Designing a nanobody against a Vibrio DUF3316 protein

The target is a DUF3316 domain-containing protein from Vibrio, possibly a single domain of it: MKKVTTTLLASAGLIFASTSWAALQTPPPNYTFTTKHYSKTTELYGSQQAAYDAGVVLLANLQAASPQELKAKFNVIAYDPTETNSIELKDGAEISTKVIIDEQGDTRYQGVVKVGYQYLKRDENS

The starting nanobody, numbered sequentially along its chain, is: QVQLQESGGGLVQAGGSLRLSCAKSGRPLILIAMGWFRQAPGKEREFVAAISWLVGSTNYADSVKGRFTILRDKGMNTAYLQMNSLEPEDTAVYYCAALVFGSGDPDEYDFWGQGTQVTVSS

Backbone model:
Amino acid sequence: MKKVTTTLLASAGLIFASTSWAALQTPPPNYTFTTKHYSKTTELYGSQQAAYDAGVVLLANLQAASPQELKAKFNVIAYDPTETNSIELKDGAEISTKVIIDEQGDTRYQGVVKVGYQYLKRDENS
Amino acid sequence: QVQLQESGGGLVQAGGSLRLSCAKSGRPLILIAMGWFRQAPGKEREFVAAISWLVGSTNYADSVKGRFTILRDKGMNTAYLQMNSLEPEDTAVYYCAALVFGSGDPDEYDFWGQGTQVTVSS
Repeated sequence: MKKVTTTLLASAGLIFASTSWAALQTPPPNYTFTTKHYSKTTELYGSQQAAYDAGVVLLANLQAASPQELKAKFNVIAYDPTETNSIELKDGAEISTKVIIDEQGDTRYQGVVKVGYQYLKRDENS
Repeated sequence: QVQLQESGGGLVQAGGSLRLSCAKSGRPLILIAMGWFRQAPGKEREFVAAISWLVGSTNYADSVKGRFTILRDKGMNTAYLQMNSLEPEDTAVYYCAALVFGSGDPDEYDFWGQGTQVTVSS
């Protein structure tokens, strides 16, 4: 009889399911929520699939980025740690591809990643 | 912390060869590309070569086409720059760079090595 190993992919996500309700989000005193959008294209690729895959990698890396890295990439002007540490991606990212005709007339493909992000901005008269 | 460690620089006679390497370590971010740049004294840093991590396609500055070859080893997270037929004009500090959060525009490289000196004597 062949040995059968049952791989138990028991998710540890039960803790995450406990967040079935959302607390009202209000900014701390003297701060306002700011929502912005970021759009980035990938390099040019010879296939649509490679361009899409590059977009997937770019998005995955952005989702793993620290607030400091997001600050740098999005060019967020942040003066204090509350502003910087609040930088986070919003849900609903889009990945698409577009067709580019290069200078030699060859067809190339480019990934397009669109994300929203949010952060706290200190009020100027605080 | 993503770290890039260059090696392989040094002094070589004109017409000679060197192989540079650059290994990525630290955080397990997925490379989009790795590239080599160089800066000679009194000049701006310039692009030399890049390789796509996903597909292995390469791009070279015109000044090095046919003489330099960029290679990757995905398993080692390492890029190599094979430099053949070296000329005194190739003398520079060579920097490795990694693209992780952006497009392949030279201004978009996210992590940089410390640089390795390449000196080509007549």

All structures and binding changes described here are computed predictions, not experimental observations.

What happens when the binder's CDR3 takes S103->K + G104->S? Predicted affinity falls sharply. In the starting design, S103 rests against the target's T42, and G104 only grazes target E43. The variant cannot be placed on the target with confidence, so there are no new contacts to interpret and neither mutation can be singled out. The starting sequence remains the working design.

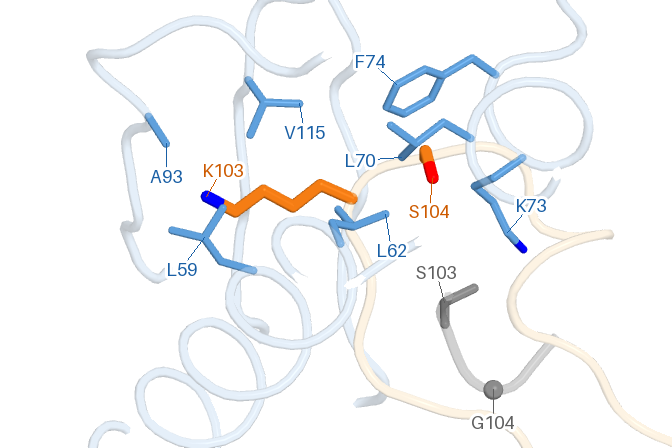
S103->K + G104->S is laid onto the earlier pose near target L62, L70, K73 and F74, with old side chains gray, new ones orange and target residues blue. These views use one predicted model apiece and draw its polar contacts as dashes; the text counts only contacts that most of the models share.

How does the binder respond to I32->L + S103->K? Predicted affinity rises. In CDR1, I32 lies against the target's helical V57 and L58, and leucine keeps both while also reaching A54. In CDR3, K103 trades serine's contact with target T42 for backbone hydrogen bonds to T41 and a salt bridge with E43. Binder A33 also meets E43, and the backbone of binder G102 bonds to target K73. Better hydrophobic fit and charge pairing could each contribute, and both mutations enter the working design.

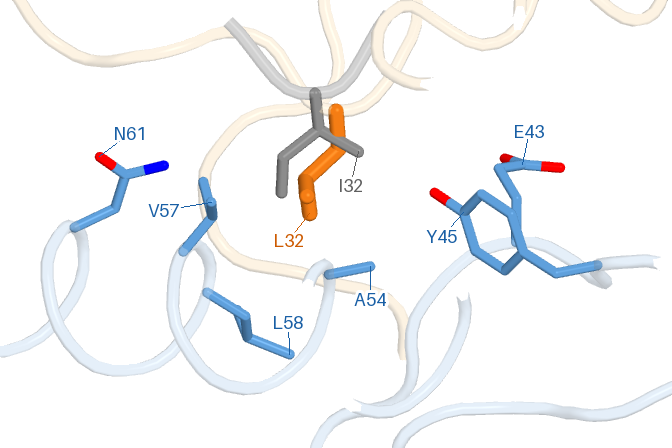
I32->L is shown with target A54, V57, L58 and their neighbors.

What does L99->D do in CDR3? It is predicted to improve binding. The binder's L99 leans on target E43, and the aspartate now puts a negative charge close to that acidic residue, which would normally be unfavorable. Binder S52 gains contact with E43, but the contacts do not really explain the improvement. D99 is carried forward.

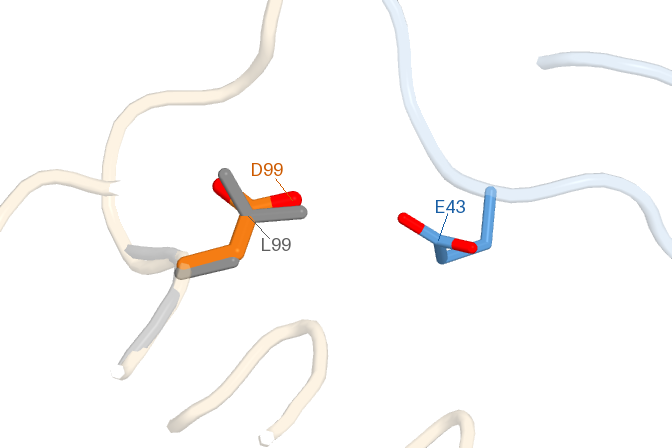
L99->D is shown beside target E43.

Next comes L29->S + L32->I in CDR1: what is its effect? Predicted affinity drops steeply. Binder L29 only brushes target N61 and A64 in the working design, and serine brushes just N61. Restoring isoleucine at 32 gives up target A54 and V57, leaving L58, while binder S52 loses target Y45. Thinner hydrophobic coverage of the helix is a plausible cause, though this trial cannot separate the two mutations. Both leucines stay.

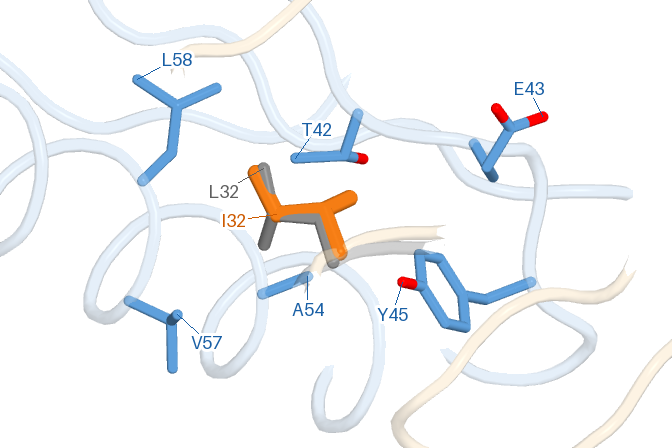
L32->I is shown near target A54, V57 and L58.

How does S52->D in CDR2 fare? Predicted affinity is essentially unchanged. The binder's serine touches target E43 and Y45, whereas aspartate leaves E43 and adds a hydrogen bond to Y45. Binder K103 gains a backbone hydrogen bond with target K40 but loses its backbone pairing with T41. Binder L32 and A33 also slip away from target A54 and E43, respectively. Gains and losses may cancel, and the working design stays as it is.

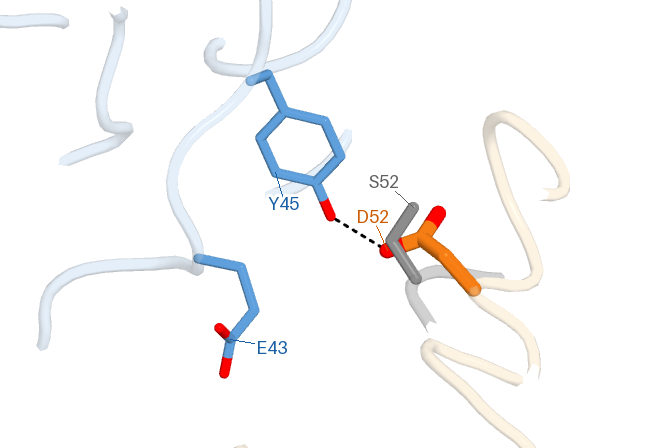
S52->D is shown with target E43 and Y45.

What about G104->S by itself? It makes no appreciable difference to predicted binding. The binder's glycine hardly reaches K40 on the target's strand, while serine forms a hydrogen bond with it. Such a bond may be worth little when it replaces bonds to water. The mutation is not kept from this trial.

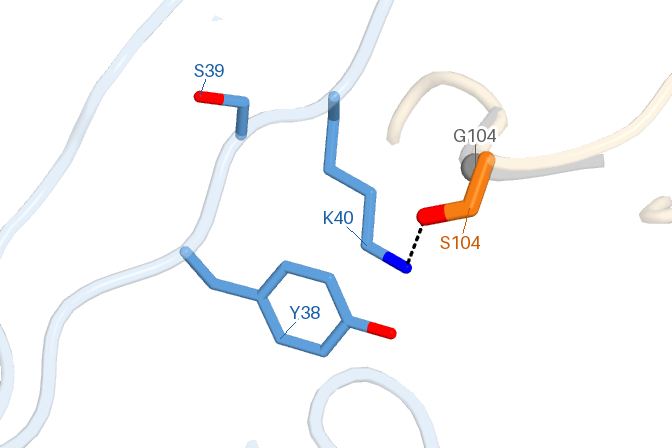
G104->S is shown alongside target Y38, S39 and K40.

What follows from A33->E in CDR1? The mutation is predicted to impair binding. The binder's small alanine sits against target E43, and glutamate keeps that contact while bringing a like charge to it. Binder S52 also loses touch with target E43 and Y45. Repulsion and crowding are reasonable suspects, especially with binder D99 already near E43. The working design keeps A33.

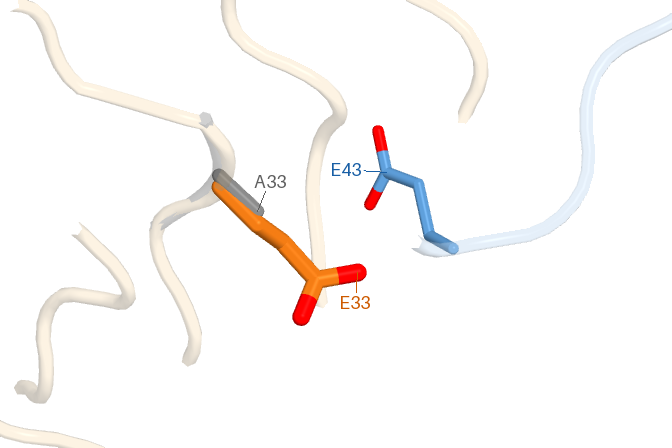
A33->E is shown next to target E43.

Where does L32->Y lead? To a large fall in predicted affinity. The binder's leucine fits against target A54, V57 and L58, but with tyrosine no reliable model of the complex emerges. A broad, rigid ring may be too much for this spot on the helix, although there are no dependable contacts to confirm it. L32 is retained.

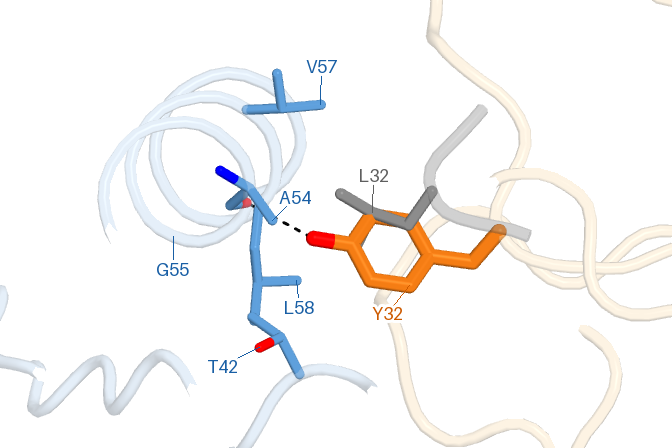
L32->Y is shown with target T42, A54, G55, V57 and L58.

How does CDR3 take F101->W + Y109->A? The pair is predicted to impair binding severely. Binder F101 nestles among target N61, L62, A65, E69 and K73, and tryptophan keeps all of these while adding a hydrogen bond to the N61 backbone. Binder Y109 makes only glancing contact with target E43, and alanine does likewise with K73. Elsewhere, binder S52 loses target E43 and Y45, and binder V100 no longer presses against N61. The larger ring might shift the binder, or the missing tyrosine might have supported CDR3. The trial cannot tell these apart, and both mutations are dropped.

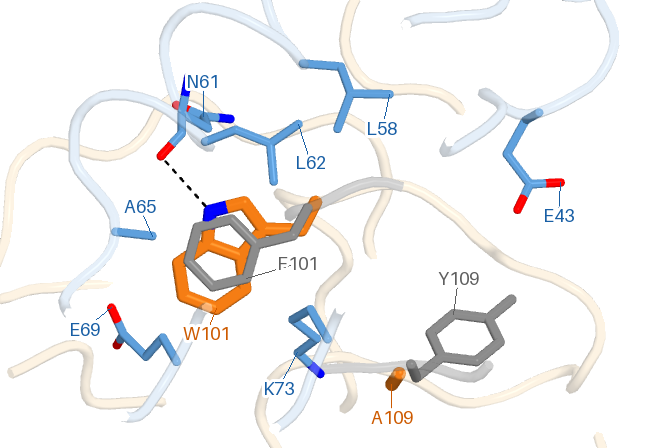
F101->W + Y109->A is shown with target E43, N61, L62, A65, E69 and K73.

What does the combination S52->D + G104->S bring? Predicted affinity rises, although neither mutation moved it alone. As in the separate trials, binder D52 forms a hydrogen bond to target Y45, binder S104 forms one to K40, and the K103 backbone exchanges target T41 for K40. Binder L54 gains target D53, while binder A33 and V100 lose their packing against E43 and N61. The new bonds may support a slightly different fit together, and both mutations join the working design. It now contains K103 and S104, the pair that fared so poorly in the first trial, which shows how much the surrounding sequence can matter.

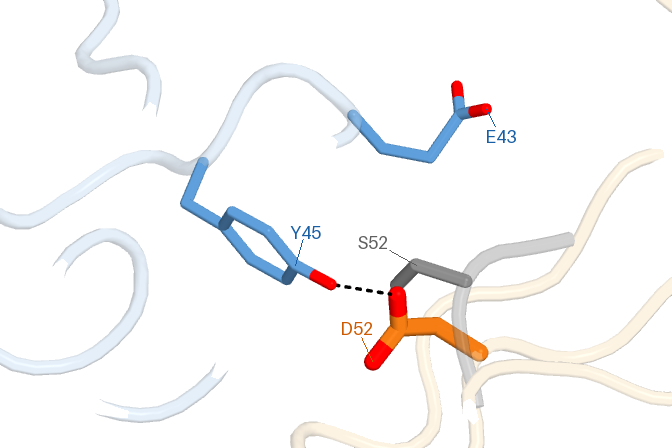
S52->D, made here together with G104->S, is shown beside target E43 and Y45.

What changes with L29->F + K103->R? Predicted affinity holds about steady. Binder L29 touches target N61, and phenylalanine spreads onto A64 and A65 as well. Arginine at 103 reproduces lysine's backbone hydrogen bond with target K40 and its salt bridge with E43. Either positive side chain seems able to fill that role, and the wider contact at 29 brings no evident benefit in this pairing. Neither mutation is adopted.

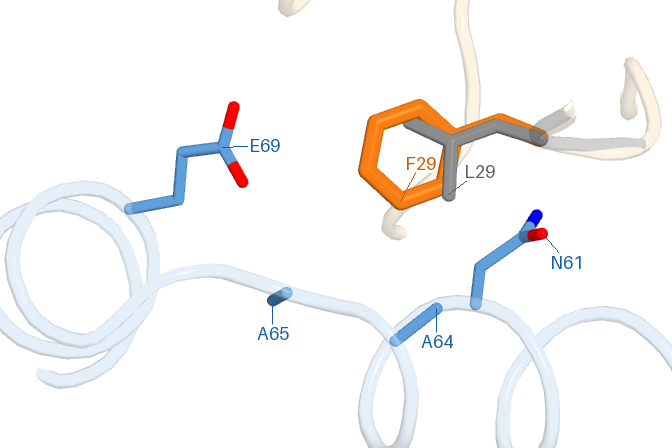
L29->F is shown with target N61, A64, A65 and E69.

What is the result of F101->K? Predicted affinity falls a long way. The binder's lysine gives up phenylalanine's contacts with target N61, L62, A65 and E69. It keeps only K73, to which it adds a backbone hydrogen bond, and binder D110 loses its salt bridge with that same residue. A flexible, charged chain appears to be a poor substitute for a flat hydrophobic ring here, even with acidic E69 nearby. F101 stays.

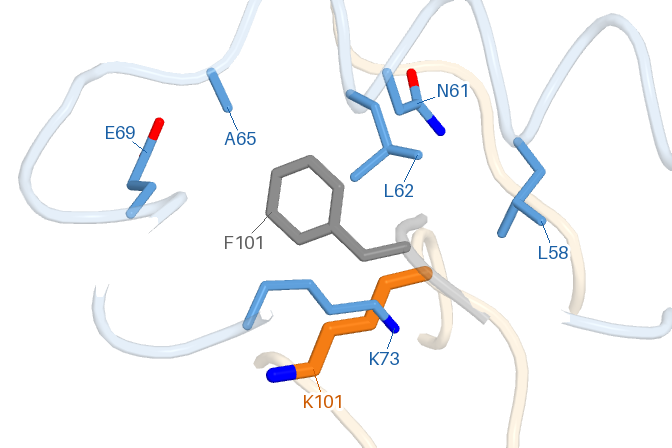
F101->K is shown among target L58, N61, L62, A65, E69 and K73.

How does D52->H play out in CDR2? It is predicted to impair binding greatly. Histidine lies against target E43 and Y45 but lacks aspartate's hydrogen bond to Y45. Binder K103 loses its backbone bond with target K40, and binder L54 shifts from target D53 to V57. Added packing by binder V100 and K103 does not compensate. Since serine also lacks the Y45 bond and was tolerated earlier, the ring's bulk may matter as well as the lost bond. D52 remains.

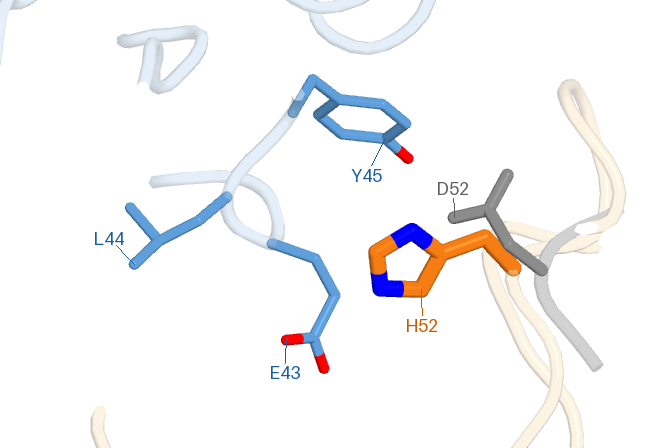
D52->H is shown with target E43, L44 and Y45.

What comes of S104->D? Predicted binding stays much the same. The binder's hydrogen bond to target K40 becomes a salt bridge, a natural match for lysine, but binder E108 loses its own salt bridge with target K73. One charge pair may simply offset the other, and the working design keeps S104.

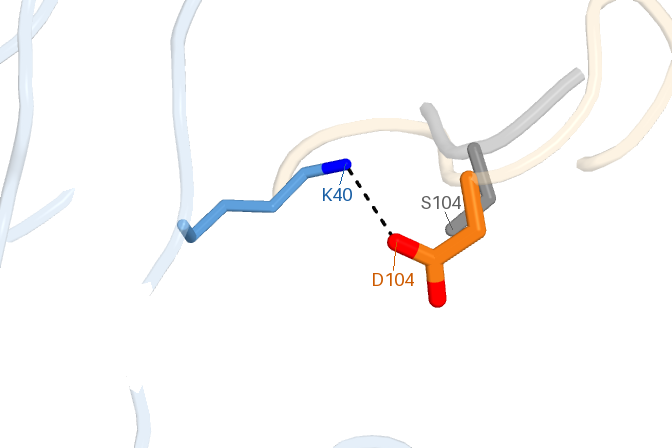
S104->D is shown beside target K40.

How does CDR1 handle L31->I + L32->K? There is no clear change in predicted affinity. Binder L31 only skims target V57, and isoleucine makes no lasting contact. Lysine at 32 loses target A54 but still lies along V57 and L58, presumably using the hydrocarbon part of its chain. Binder L54 and V100 gain packing against target A50 and N61, respectively, which may make up the difference. The pair is not carried forward.

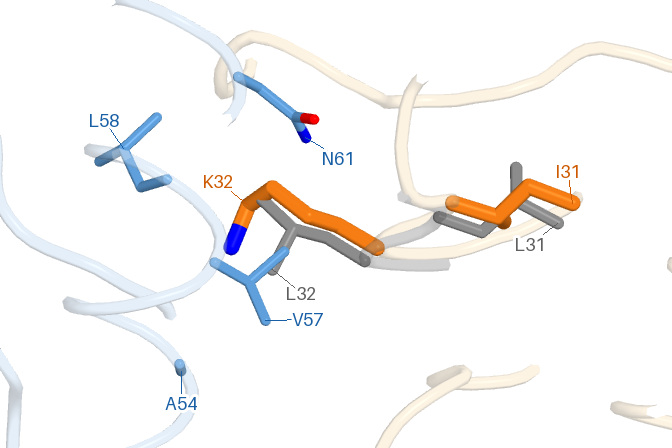
L31->I + L32->K is shown with target A54, V57, L58 and N61.

And V100->I + F101->I in CDR3? Predicted affinity falls substantially. Binder I100 preserves valine's backbone hydrogen bond with target N61 and adds packing there. Binder I101 keeps target L62, E69 and K73 but no longer reaches N61 or A65. Binder L32, L54 and E108 also lose target A54, D53 and K73, respectively. The smaller, branched residue at 101 probably covers its site less well, though a contribution from I100 cannot be excluded. The working design is unchanged.

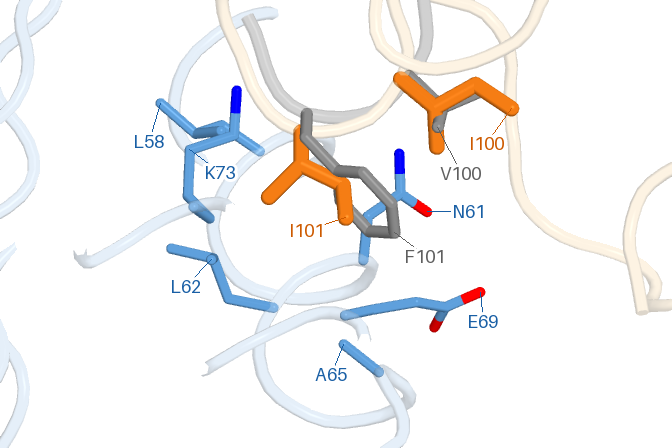
V100->I + F101->I is shown near target N61, L62, A65, E69 and K73.

What does L31->P do in CDR1? Predicted affinity remains about level. Leucine and proline both make only marginal contact with target V57, while binder L54 and V100 pick up packing against V57 and N61. Together with the earlier isoleucine variant, this suggests that the side chain at 31 contributes little to the interface. L31 is left in place.

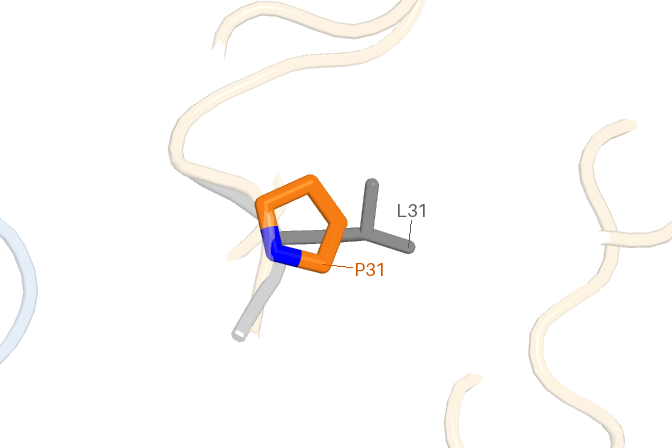
L31->P is shown with no target residue close enough to draw.

How does the binder fare with F101->H? The mutation is predicted to impair binding. Histidine retains target N61 and K73 and forms a backbone hydrogen bond with K73, but it loses L62, A65 and E69. The salt bridge from binder D110 to K73 also disappears. The loss in predicted affinity is smaller than with lysine, suggesting that a polar ring does part of phenylalanine's job. F101 is kept.

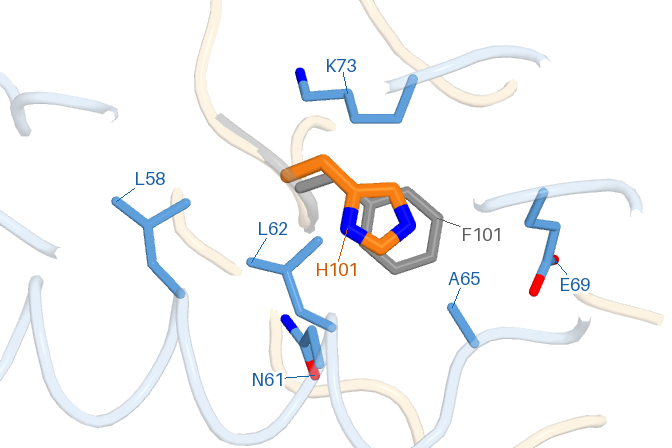
F101->H is shown with target L58, N61, L62, A65, E69 and K73.

The best design overall carries I32->L + S52->D + L99->D + S103->K + G104->S. Its predicted affinity is far higher than the starting nanobody's, and its interface is modelled with confidence.

Its sequence is: QVQLQESGGGLVQAGGSLRLSCAKSGRPLILLAMGWFRQAPGKEREFVAAIDWLVGSTNYADSVKGRFTILRDKGMNTAYLQMNSLEPEDTAVYYCAADVFGKSDPDEYDFWGQGTQVTVSS

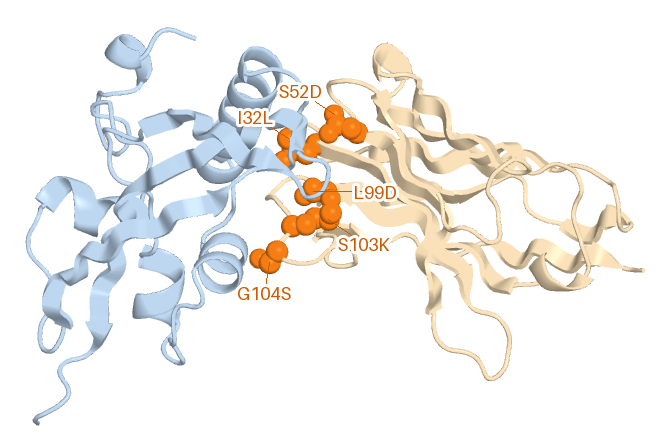
The final complex is shown with the target pale blue, the binder pale orange and the side chains that differ from the start as orange spheres.

On this target's helical surface, the predictions favor well-fitted hydrophobic side chains. Phenylalanine at binder 101 spans target N61, L62, A65, E69 and K73, and every variant replacing it is predicted to bind less well. Leucine at binder 32 covers target A54, V57 and L58, with binder L29, I30 and L54 extending the coverage. The backbones of binder I30 and V100 bond to target N61, while binder R27 pairs with target E69 and binder E108 and D110 with K73, although those side chains and I30 are not varied here.

Along the target's strand and loop, the predictions favor polar partners: lysine or arginine at binder 103 for target E43, and aspartate at 52 for Y45 together with serine or aspartate at 104 for K40. Aspartate at binder 99 is also favored, for reasons the contacts leave open, and position 31 appears permissive. The models argue against tyrosine at 32, glutamate at 33, histidine at 52 and lysine or histidine at 101. They also favor judging mutations in combination, since an added contact alone often leaves predicted affinity where it was.